# A nanobody against the transcriptional regulator TrmB

The starting design was a nanobody set against a stretch of strands and loops on TrmB, a transcriptional regulator. The target sequence may represent just one domain of the protein.

Target: MIDFACKEFEIDAVVKCSLNLTRADLQILKYFIENDEKYHTAENISTSLNFDLSTAQKTVKKLHEKQILIRLQSNLDGGGYVFVYKVKSKKEIKDIIMSTVQSWIRRLENELEIWADDK

Starting nanobody: QVQLQESGGGLVQAGGSLRLSCAASGRKITFLDMGWYRQAPGKERELVATIDSQGDTFYADSVRGRFTIARDNAKNTVYLQMNSLNPEDTAVYYCNAFWVSGKGTSLYQYWGQGTQVTVSS

In silico complex, binder last:
Amino acid sequence: MIDFACKEFEIDAVVKCSLNLTRADLQILKYFIENDEKYHTAENISTSLNFDLSTAQKTVKKLHEKQILIRLQSNLDGGGYVFVYKVKSKKEIKDIIMSTVQSWIRRLENELEIWADDK
Amino acid sequence: QVQLQESGGGLVQAGGSLRLSCAASGRKITFLDMGWYRQAPGKERELVATIDSQGDTFYADSVRGRFTIARDNAKNTVYLQMNSLNPEDTAVYYCNAFWVSGKGTSLYQYWGQGTQVTVSS
Repeated sequence: MIDFACKEFEIDAVVKCSLNLTRADLQILKYFIENDEKYHTAENISTSLNFDLSTAQKTVKKLHEKQILIRLQSNLDGGGYVFVYKVKSKKEIKDIIMSTVQSWIRRLENELEIWADDK
Repeated sequence: QVQLQESGGGLVQAGGSLRLSCAASGRKITFLDMGWYRQAPGKERELVATIDSQGDTFYADSVRGRFTIARDNAKNTVYLQMNSLNPEDTAVYYCNAFWVSGKGTSLYQYWGQGTQVTVSS
């Protein structure tokens, strides 16, 4: 939810709010951005940032569903597979955030129009 | 272990096309995730496209609709078809491969030497 008191406008807070991220989600996203050429498994994230594996798994699934991470299915040499994740560019992330906010603005306008015309 | 050799770069006019090839040796690409990165002078290297071992693809927004990545497992080669080129596509293009060992405990990454693509206006 966006807070209209924009005096505290900071990029970390904007990213966290617009993407509905927890504090752990944001820390993991920042780690991906700092290591933007690398691919990571959930296990790698868990170990590198000292999060529970379940937390890392939830976060990478969430960020992939929001299209912030790309996901690859890597076949293991002995059979089976694992998912690996990489972050998209800051430009691409910016576009996703902007699209989300613009969609919300259009919905707000429609809802306010209906409310204003009620009766 | 895995060696990647790019080819197909060169000079092309804006609006033109090029097809890059990345020949792999030392390992079958059927077990690799493959991709293309590029680096323009003074810029950070950026992802262009990936294709995973299942054939699913990803494209950076800047190239979506213009570039196509494809794998040919029989020839152990990955291709990047680049259409509608513009001067902003000028860069060294690198082939990249990933392989994961164990239960995600080791990730191996391989890079080619790069091939220059120059798009003139």

Residues are numbered sequentially along each chain, not by an antibody scheme. Every structure and binding outcome here was computed, and none was measured in the laboratory.

The nanobody's CDR2 lay along the target strand around Leu72, Gln73 and Asn75, while CDR1 reached target Ser74 and Asp77. CDR3 covered target Tyr39, Leu76 and Val82. The framework joined in, resting against target Lys86 and forming a salt bridge with target Glu37.

Each design made a single edit to the nanobody and was compared with the parent sequence, meaning the best one up to that point.

## The CDR loops on the target's surface

We began in CDR2 with serine 53 to asparagine, and predicted binding was impaired. Ser53 had hydrogen-bonded to target Asn75 and the backbone of target Gln73. Asparagine held on to Asn75 but lost the backbone bond, as did its neighbour in the binder, Asp52. The longer side chain probably disturbed a close fit against the strand.

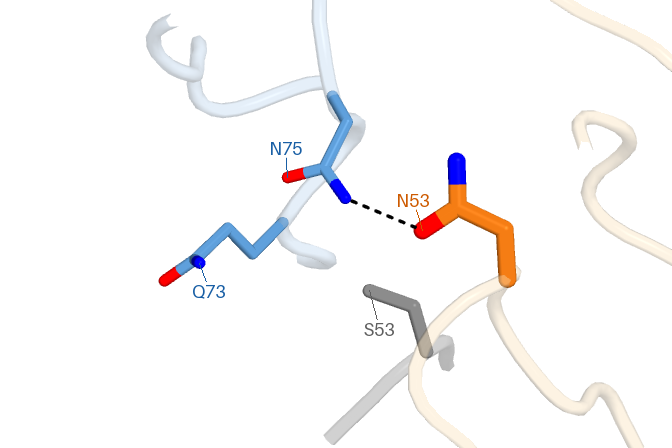
Serine 53 to asparagine near target Gln73 and Asn75, with the old side chain in gray, the new one in orange and target residues in blue. The close-ups each come from a single predicted structure, whose polar contacts are dashed; a bond that most other predictions lack is treated as absent in the text.

Following aspartate 33 to histidine, in CDR1, the target was predicted to be bound less well than by the parent sequence. Asp33 had hydrogen-bonded to target Ser74. Histidine still touched that serine but bonded to the backbone of target Gln73, and the binder's Asp52 lost its own bond there. The ring may have displaced a useful interaction.

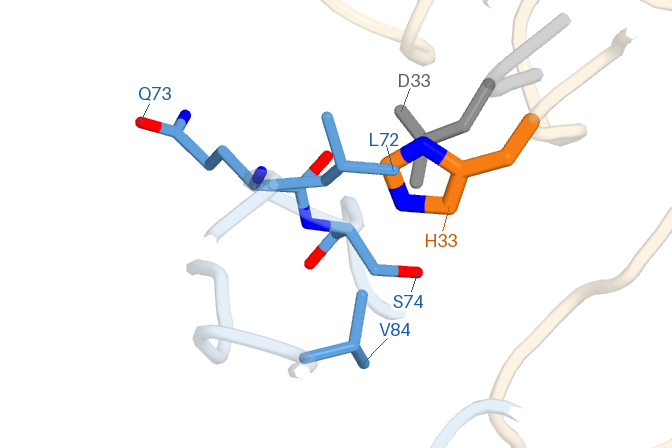
Aspartate 33 to histidine, with target Leu72, Gln73, Ser74 and Val84.

Next came glycine 104 to serine, in CDR3, and computed binding worsened. The glycine's backbone had hydrogen-bonded to target Thr41, whereas serine made no lasting contact. Glycine permits backbone angles that other residues resist, and the loop may have needed that freedom.

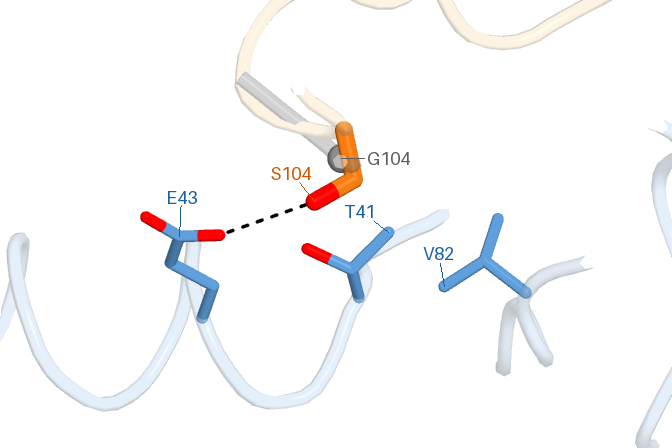
Glycine 104 to serine, with target Thr41, Glu43 and Val82.

The variant with phenylalanine 98 to arginine, also in CDR3, behaved in the prediction as a severely compromised binder. Phe98 had rested against target Tyr39. With arginine, the nanobody could not be placed reliably, so there were no new contacts to read. Burying a charge at a hydrophobic contact was a plausible cause.

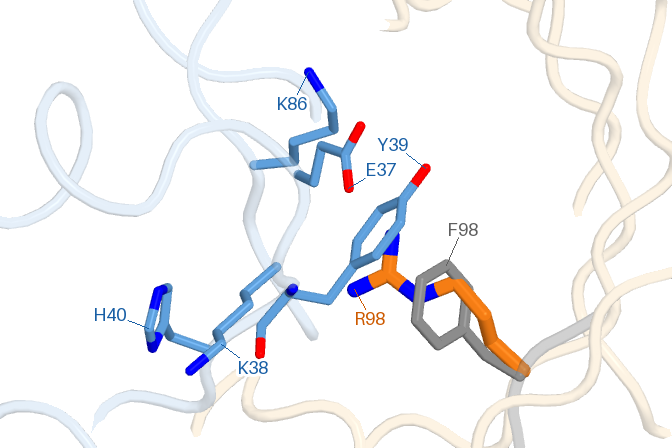
Phenylalanine 98 to arginine, overlaid on the parent's pose beside target Glu37, Lys38, Tyr39, His40 and Lys86.

Back in CDR2, serine 53 to arginine left predicted binding greatly impaired. Again the placement of the nanobody was uncertain. Serine had sat close enough to bond to the backbone of target Gln73, and there was presumably no room for so long a side chain.

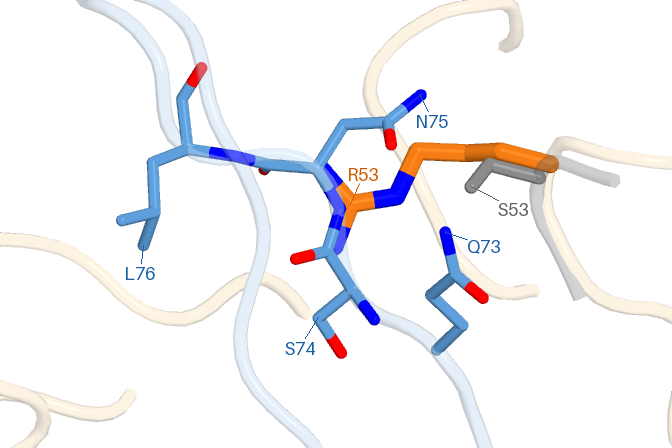
Serine 53 to arginine, overlaid on the parent's pose beside target Gln73, Ser74, Asn75 and Leu76.

## CDR2 and the middle of CDR3

After phenylalanine 58 to tyrosine, in CDR2, the target was expected to be bound better than by the parent sequence. The ring still lay against target Ile70 and Lys88, and the added hydroxyl hydrogen-bonded to Glu92 on a target helix. Elsewhere, the backbone of binder Thr30 gained a bond to target Asn75. Adding a polar contact without sacrificing packing may have helped. This design became the parent sequence.

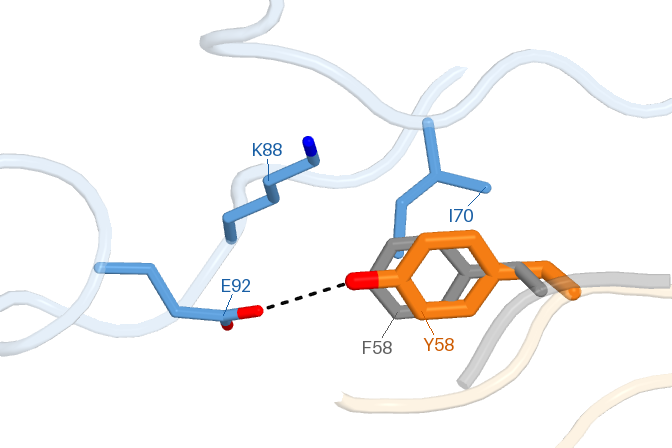
Phenylalanine 58 to tyrosine, with target Ile70, Lys88 and Glu92.

On that background we had serine 53 to aspartate, and modelled binding worsened sharply. Aspartate bonded to target Asn75, but serine's bonds to the backbone of target Gln73 and Asn75 were gone, and binder Asp52 and Gln54 no longer packed against Gln73. All the replacements here were larger than serine, which suggested a cramped site. A negative charge beside the binder's Asp52 may have added to the cost.

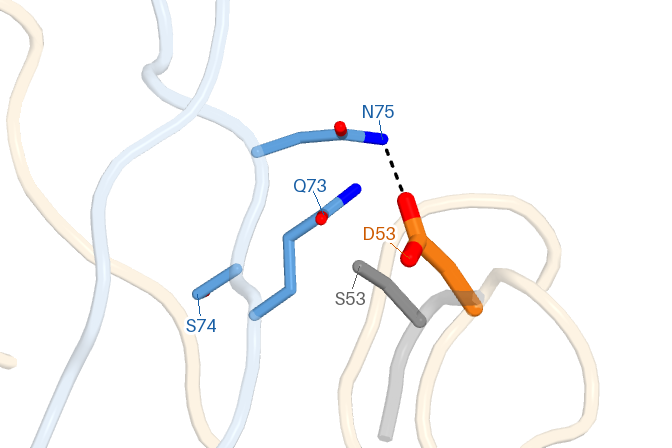
Serine 53 to aspartate, with target Gln73, Ser74 and Asn75.

The CDR3 variant with serine 106 to tyrosine came out as a weaker predicted binder. Neither residue had a persistent contact with the target. Farther away, binder Thr30 and Trp111 lost contacts while binder Tyr37 gained one. Any effect was probably indirect, and the contacts did not clearly explain it.

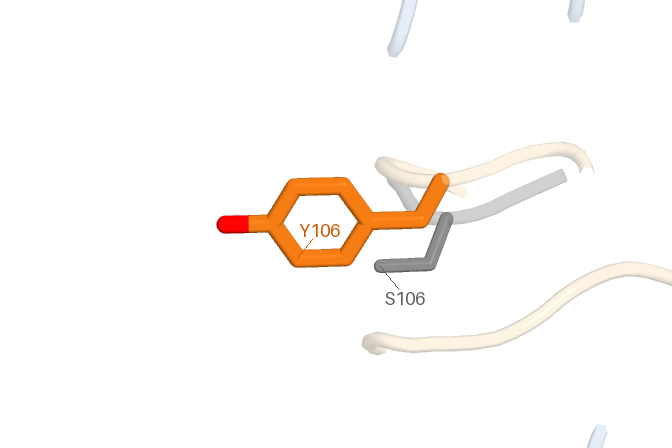
Serine 106 to tyrosine, with no target residue near enough to be drawn.

With glutamine 54 to asparagine, in CDR2, predicted binding was essentially unchanged. The shorter amide still touched target Gln73 but gave up its hydrogen bond to target Asn75, while the backbone of binder Ser53 gained one. That exchange may have evened things out. The parent sequence kept its glutamine.

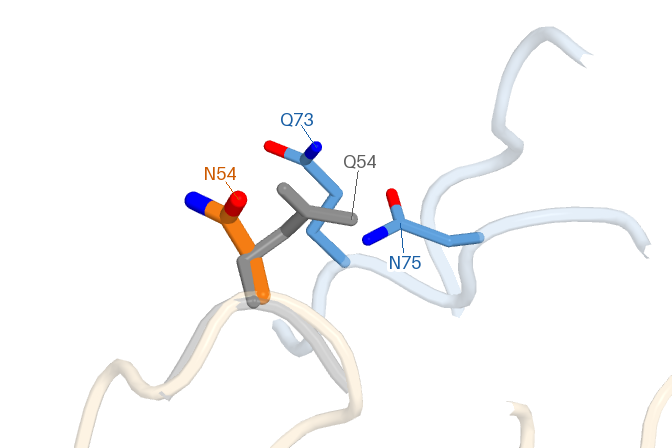
Glutamine 54 to asparagine, with target Gln73 and Asn75.

## CDR3 around the target's Tyr39

Following leucine 107 to valine, the target was predicted to be bound about as well as by the parent sequence, which stayed in place. Leucine had touched target Tyr39 and Asn44. Valine reached only Tyr39, and the backbone of binder Thr105 picked up a bond to Asn44. A smaller hydrophobic side chain apparently sufficed.

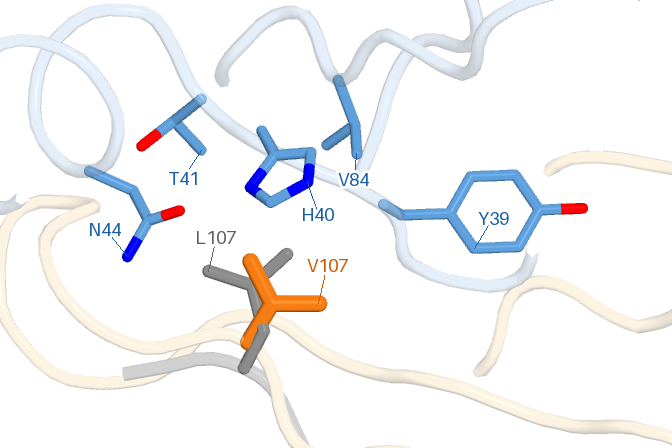
Leucine 107 to valine, with target Tyr39, His40, Thr41, Asn44 and Val84.

Then came phenylalanine 98 to leucine, and computed binding improved. In the parent sequence, the ring had contacted target Tyr39, Leu72 and Val84. Leucine gave up Leu72 but kept the others, while binder Val100 gained contact with target Ser74 and binder Gln109 with Tyr39. Unlike arginine, leucine preserved the site's hydrophobic character, and its smaller size may have let the loop settle. Leu98 joined Tyr58 in the new parent sequence.

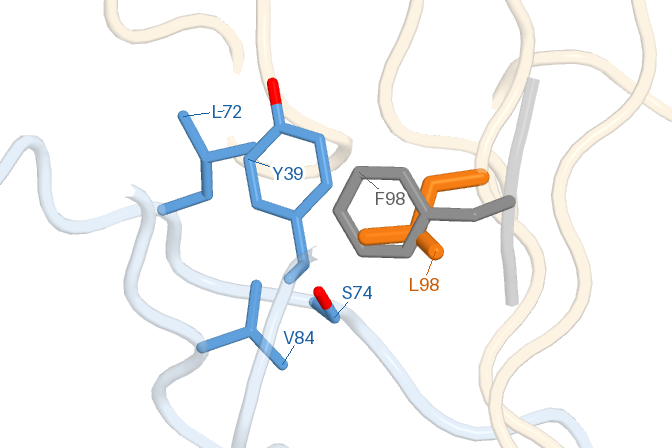
Phenylalanine 98 to leucine, with target Tyr39, Leu72, Ser74 and Val84.

The variant with threonine 105 to glycine behaved in the model much like the parent sequence and was not adopted. Threonine had only grazed target Asn44, and glycine made no consistent contact. There seemed to have been little for this side chain to contribute.

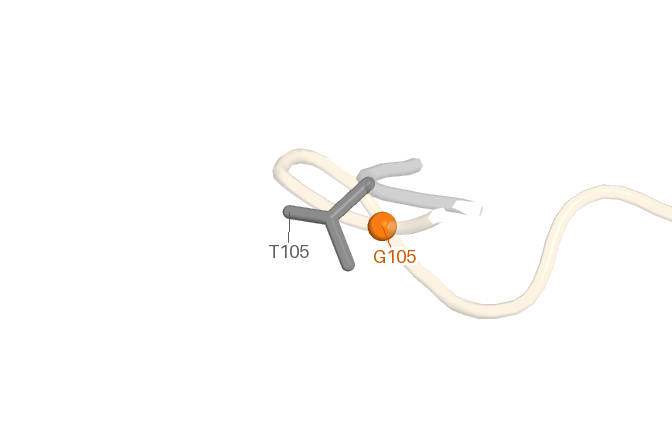
Threonine 105 to glycine, with no target residue within drawing distance.

For valine 100 to leucine, predicted binding was about the same. Both residues lay against target Ser74, Leu76 and Val82, so this largely hydrophobic patch appeared to accept either size. The extra carbon reached no new partner, and valine stayed.

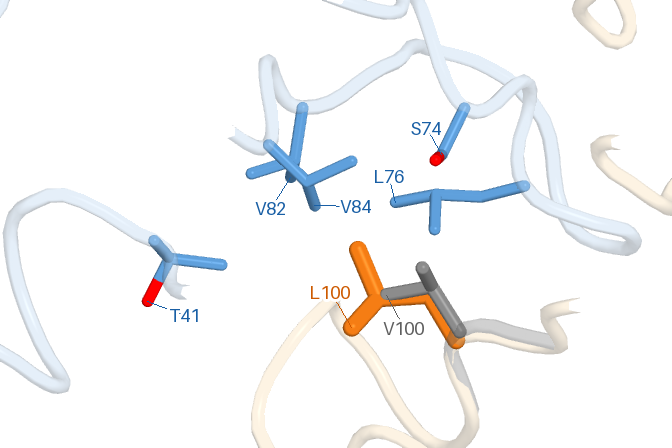
Valine 100 to leucine, with target Thr41, Ser74, Leu76, Val82 and Val84.

After glutamine 109 to tryptophan, the target was expected to be bound less well than by the parent sequence. Glutamine had touched target Tyr39 and hydrogen-bonded to the backbone of target Glu37. Tryptophan lay against target Lys38 and Tyr39 without that bond. Binder Tyr37, Leu98 and Leu107 also lost packing contacts, suggesting that the bulky ring had nudged its neighbours away.

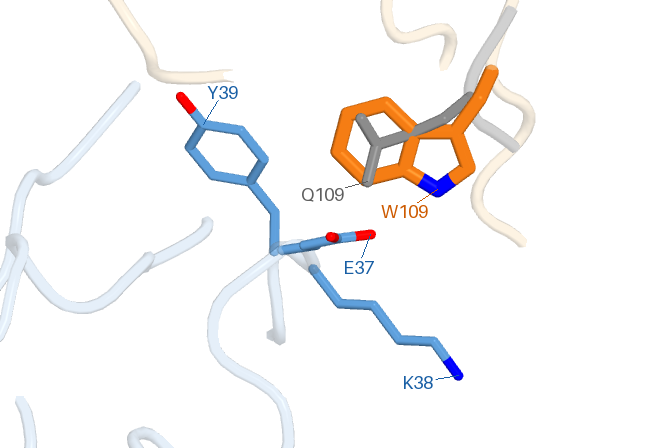
Glutamine 109 to tryptophan, with target Glu37, Lys38 and Tyr39.

The next edit was leucine 107 to arginine, and modelled binding fell steeply. Leucine had by now been resting on target Tyr39 and His40, but the arginine design yielded no trustworthy placement. Since valine had been tolerated, the likely difficulty was arginine's charge or length at a site suited to compact hydrophobic residues.

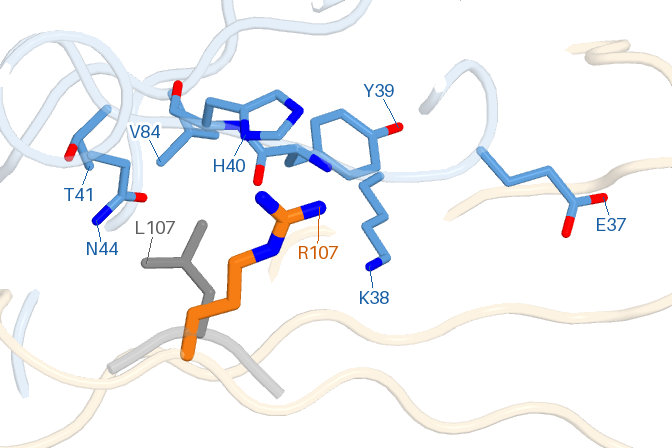
Leucine 107 to arginine, overlaid on the parent's pose beside target Glu37, Lys38, Tyr39, His40, Thr41, Asn44 and Val84.

## CDR1 and the far end of CDR2

The CDR1 variant with phenylalanine 31 to isoleucine behaved as a roughly equivalent binder in the prediction. The ring had covered target Asn75, Leu76 and Asp77, whereas isoleucine merely brushed Asn75 and Asp77. That packing therefore seemed dispensable, although the parent sequence retained phenylalanine.

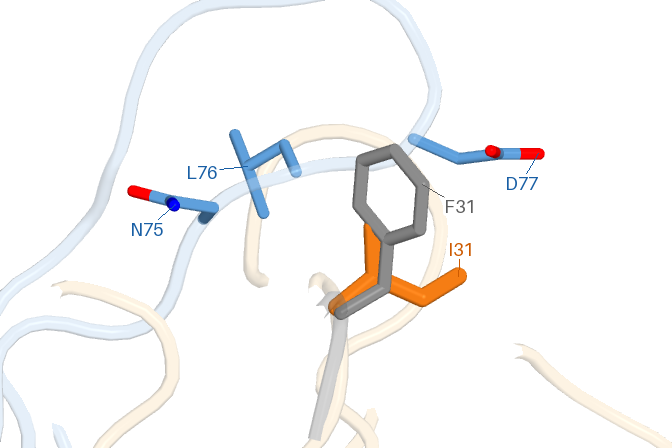
Phenylalanine 31 to isoleucine, with target Asn75, Leu76 and Asp77.

With tyrosine 58 to phenylalanine, reversing the earlier CDR2 edit, predicted binding was little changed. The ring kept its place against target Ile70 and Lys88, and the bond to target Glu92 disappeared. So the hydroxyl's earlier benefit was not evident once Leu98 was present, and the contacts did not say why. Tyrosine remained in the parent sequence.

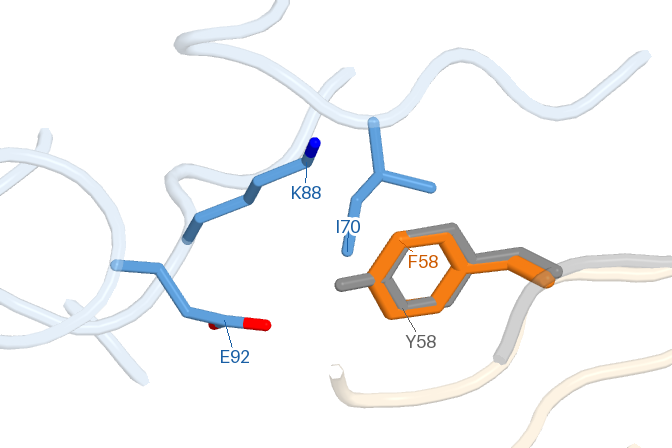
Tyrosine 58 to phenylalanine, with target Ile70, Lys88 and Glu92.

Following aspartate 33 to asparagine, in CDR1, the target was predicted to be bound about as well as before, and aspartate was retained. Asparagine preserved the hydrogen bond to target Ser74 and the contact with target Leu72. Taken with the histidine result, this suggested that size and hydrogen bonding mattered more than charge.

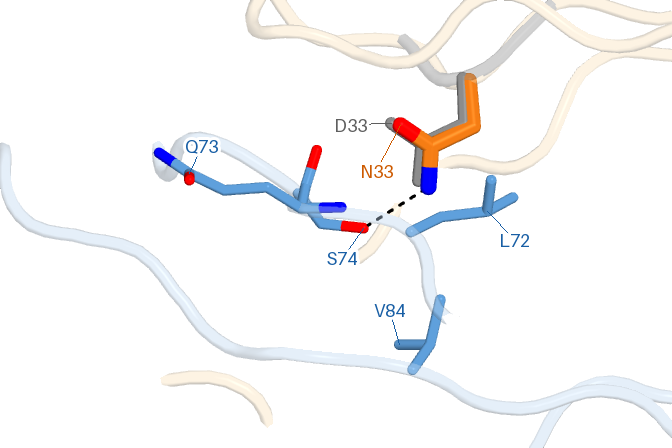
Aspartate 33 to asparagine, with target Leu72, Gln73, Ser74 and Val84.

Also in CDR1 came arginine 27 to lysine, and computed binding held. Either positive side chain formed a salt bridge with target Asp77, so the two appeared interchangeable. The parent sequence kept arginine.

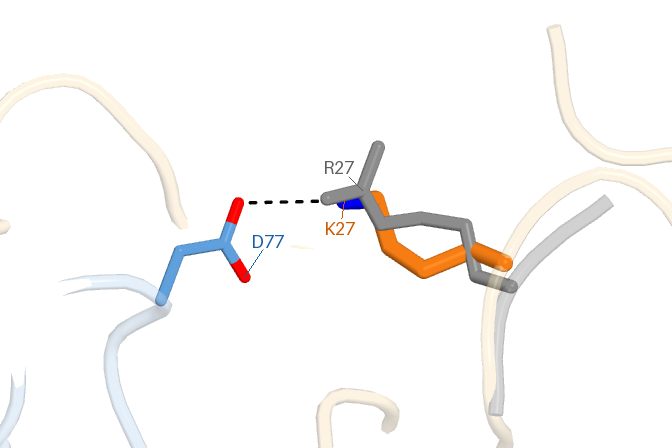
Arginine 27 to lysine, with target Asp77.

## The interface as a whole

The best design carried phenylalanine 58 to tyrosine and phenylalanine 98 to leucine. It was predicted to bind far better than the starting nanobody, and its interface was modelled with confidence.

Final nanobody: QVQLQESGGGLVQAGGSLRLSCAASGRKITFLDMGWYRQAPGKERELVATIDSQGDTYYADSVRGRFTIARDNAKNTVYLQMNSLNPEDTAVYYCNALWVSGKGTSLYQYWGQGTQVTVSS

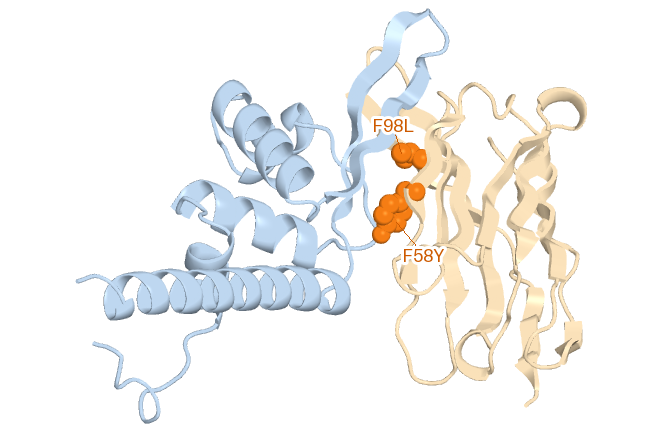
The final complex, with the target in pale blue, the nanobody in pale orange and side chains that differ from the start as orange spheres.

So what did this target want? Around its Tyr39 and the nearby strands, the predictions favored modest hydrophobic side chains on the binder: leucine at 98, and valine or leucine at 100 and 107. Along target Gln73 to Asn75, they favored small hydrogen-bonding residues, with serine at binder position 53 and aspartate or asparagine at 33. Glutamine at 109 suited the backbone of target Glu37, and glycine was preferred over serine at 104.

Against target Ile70 and Lys88, an aromatic ring at binder position 58 served well, with tyrosine's hydroxyl helping in one background only. Either positive residue at 27 could pair with target Asp77, though that bridge vanished in some designs with no predicted penalty. Binder positions 31, 54 and 105 tolerated the smaller residues tried.

The predictions argued most strongly against arginine at binder positions 53, 98 and 107, and aspartate at 53. They also disfavored asparagine at 53 and new rings at 33, 106 and 109. Overall, they favored compact side chains that kept the nanobody close to the target's backbone and kept charge away from its Tyr39 patch.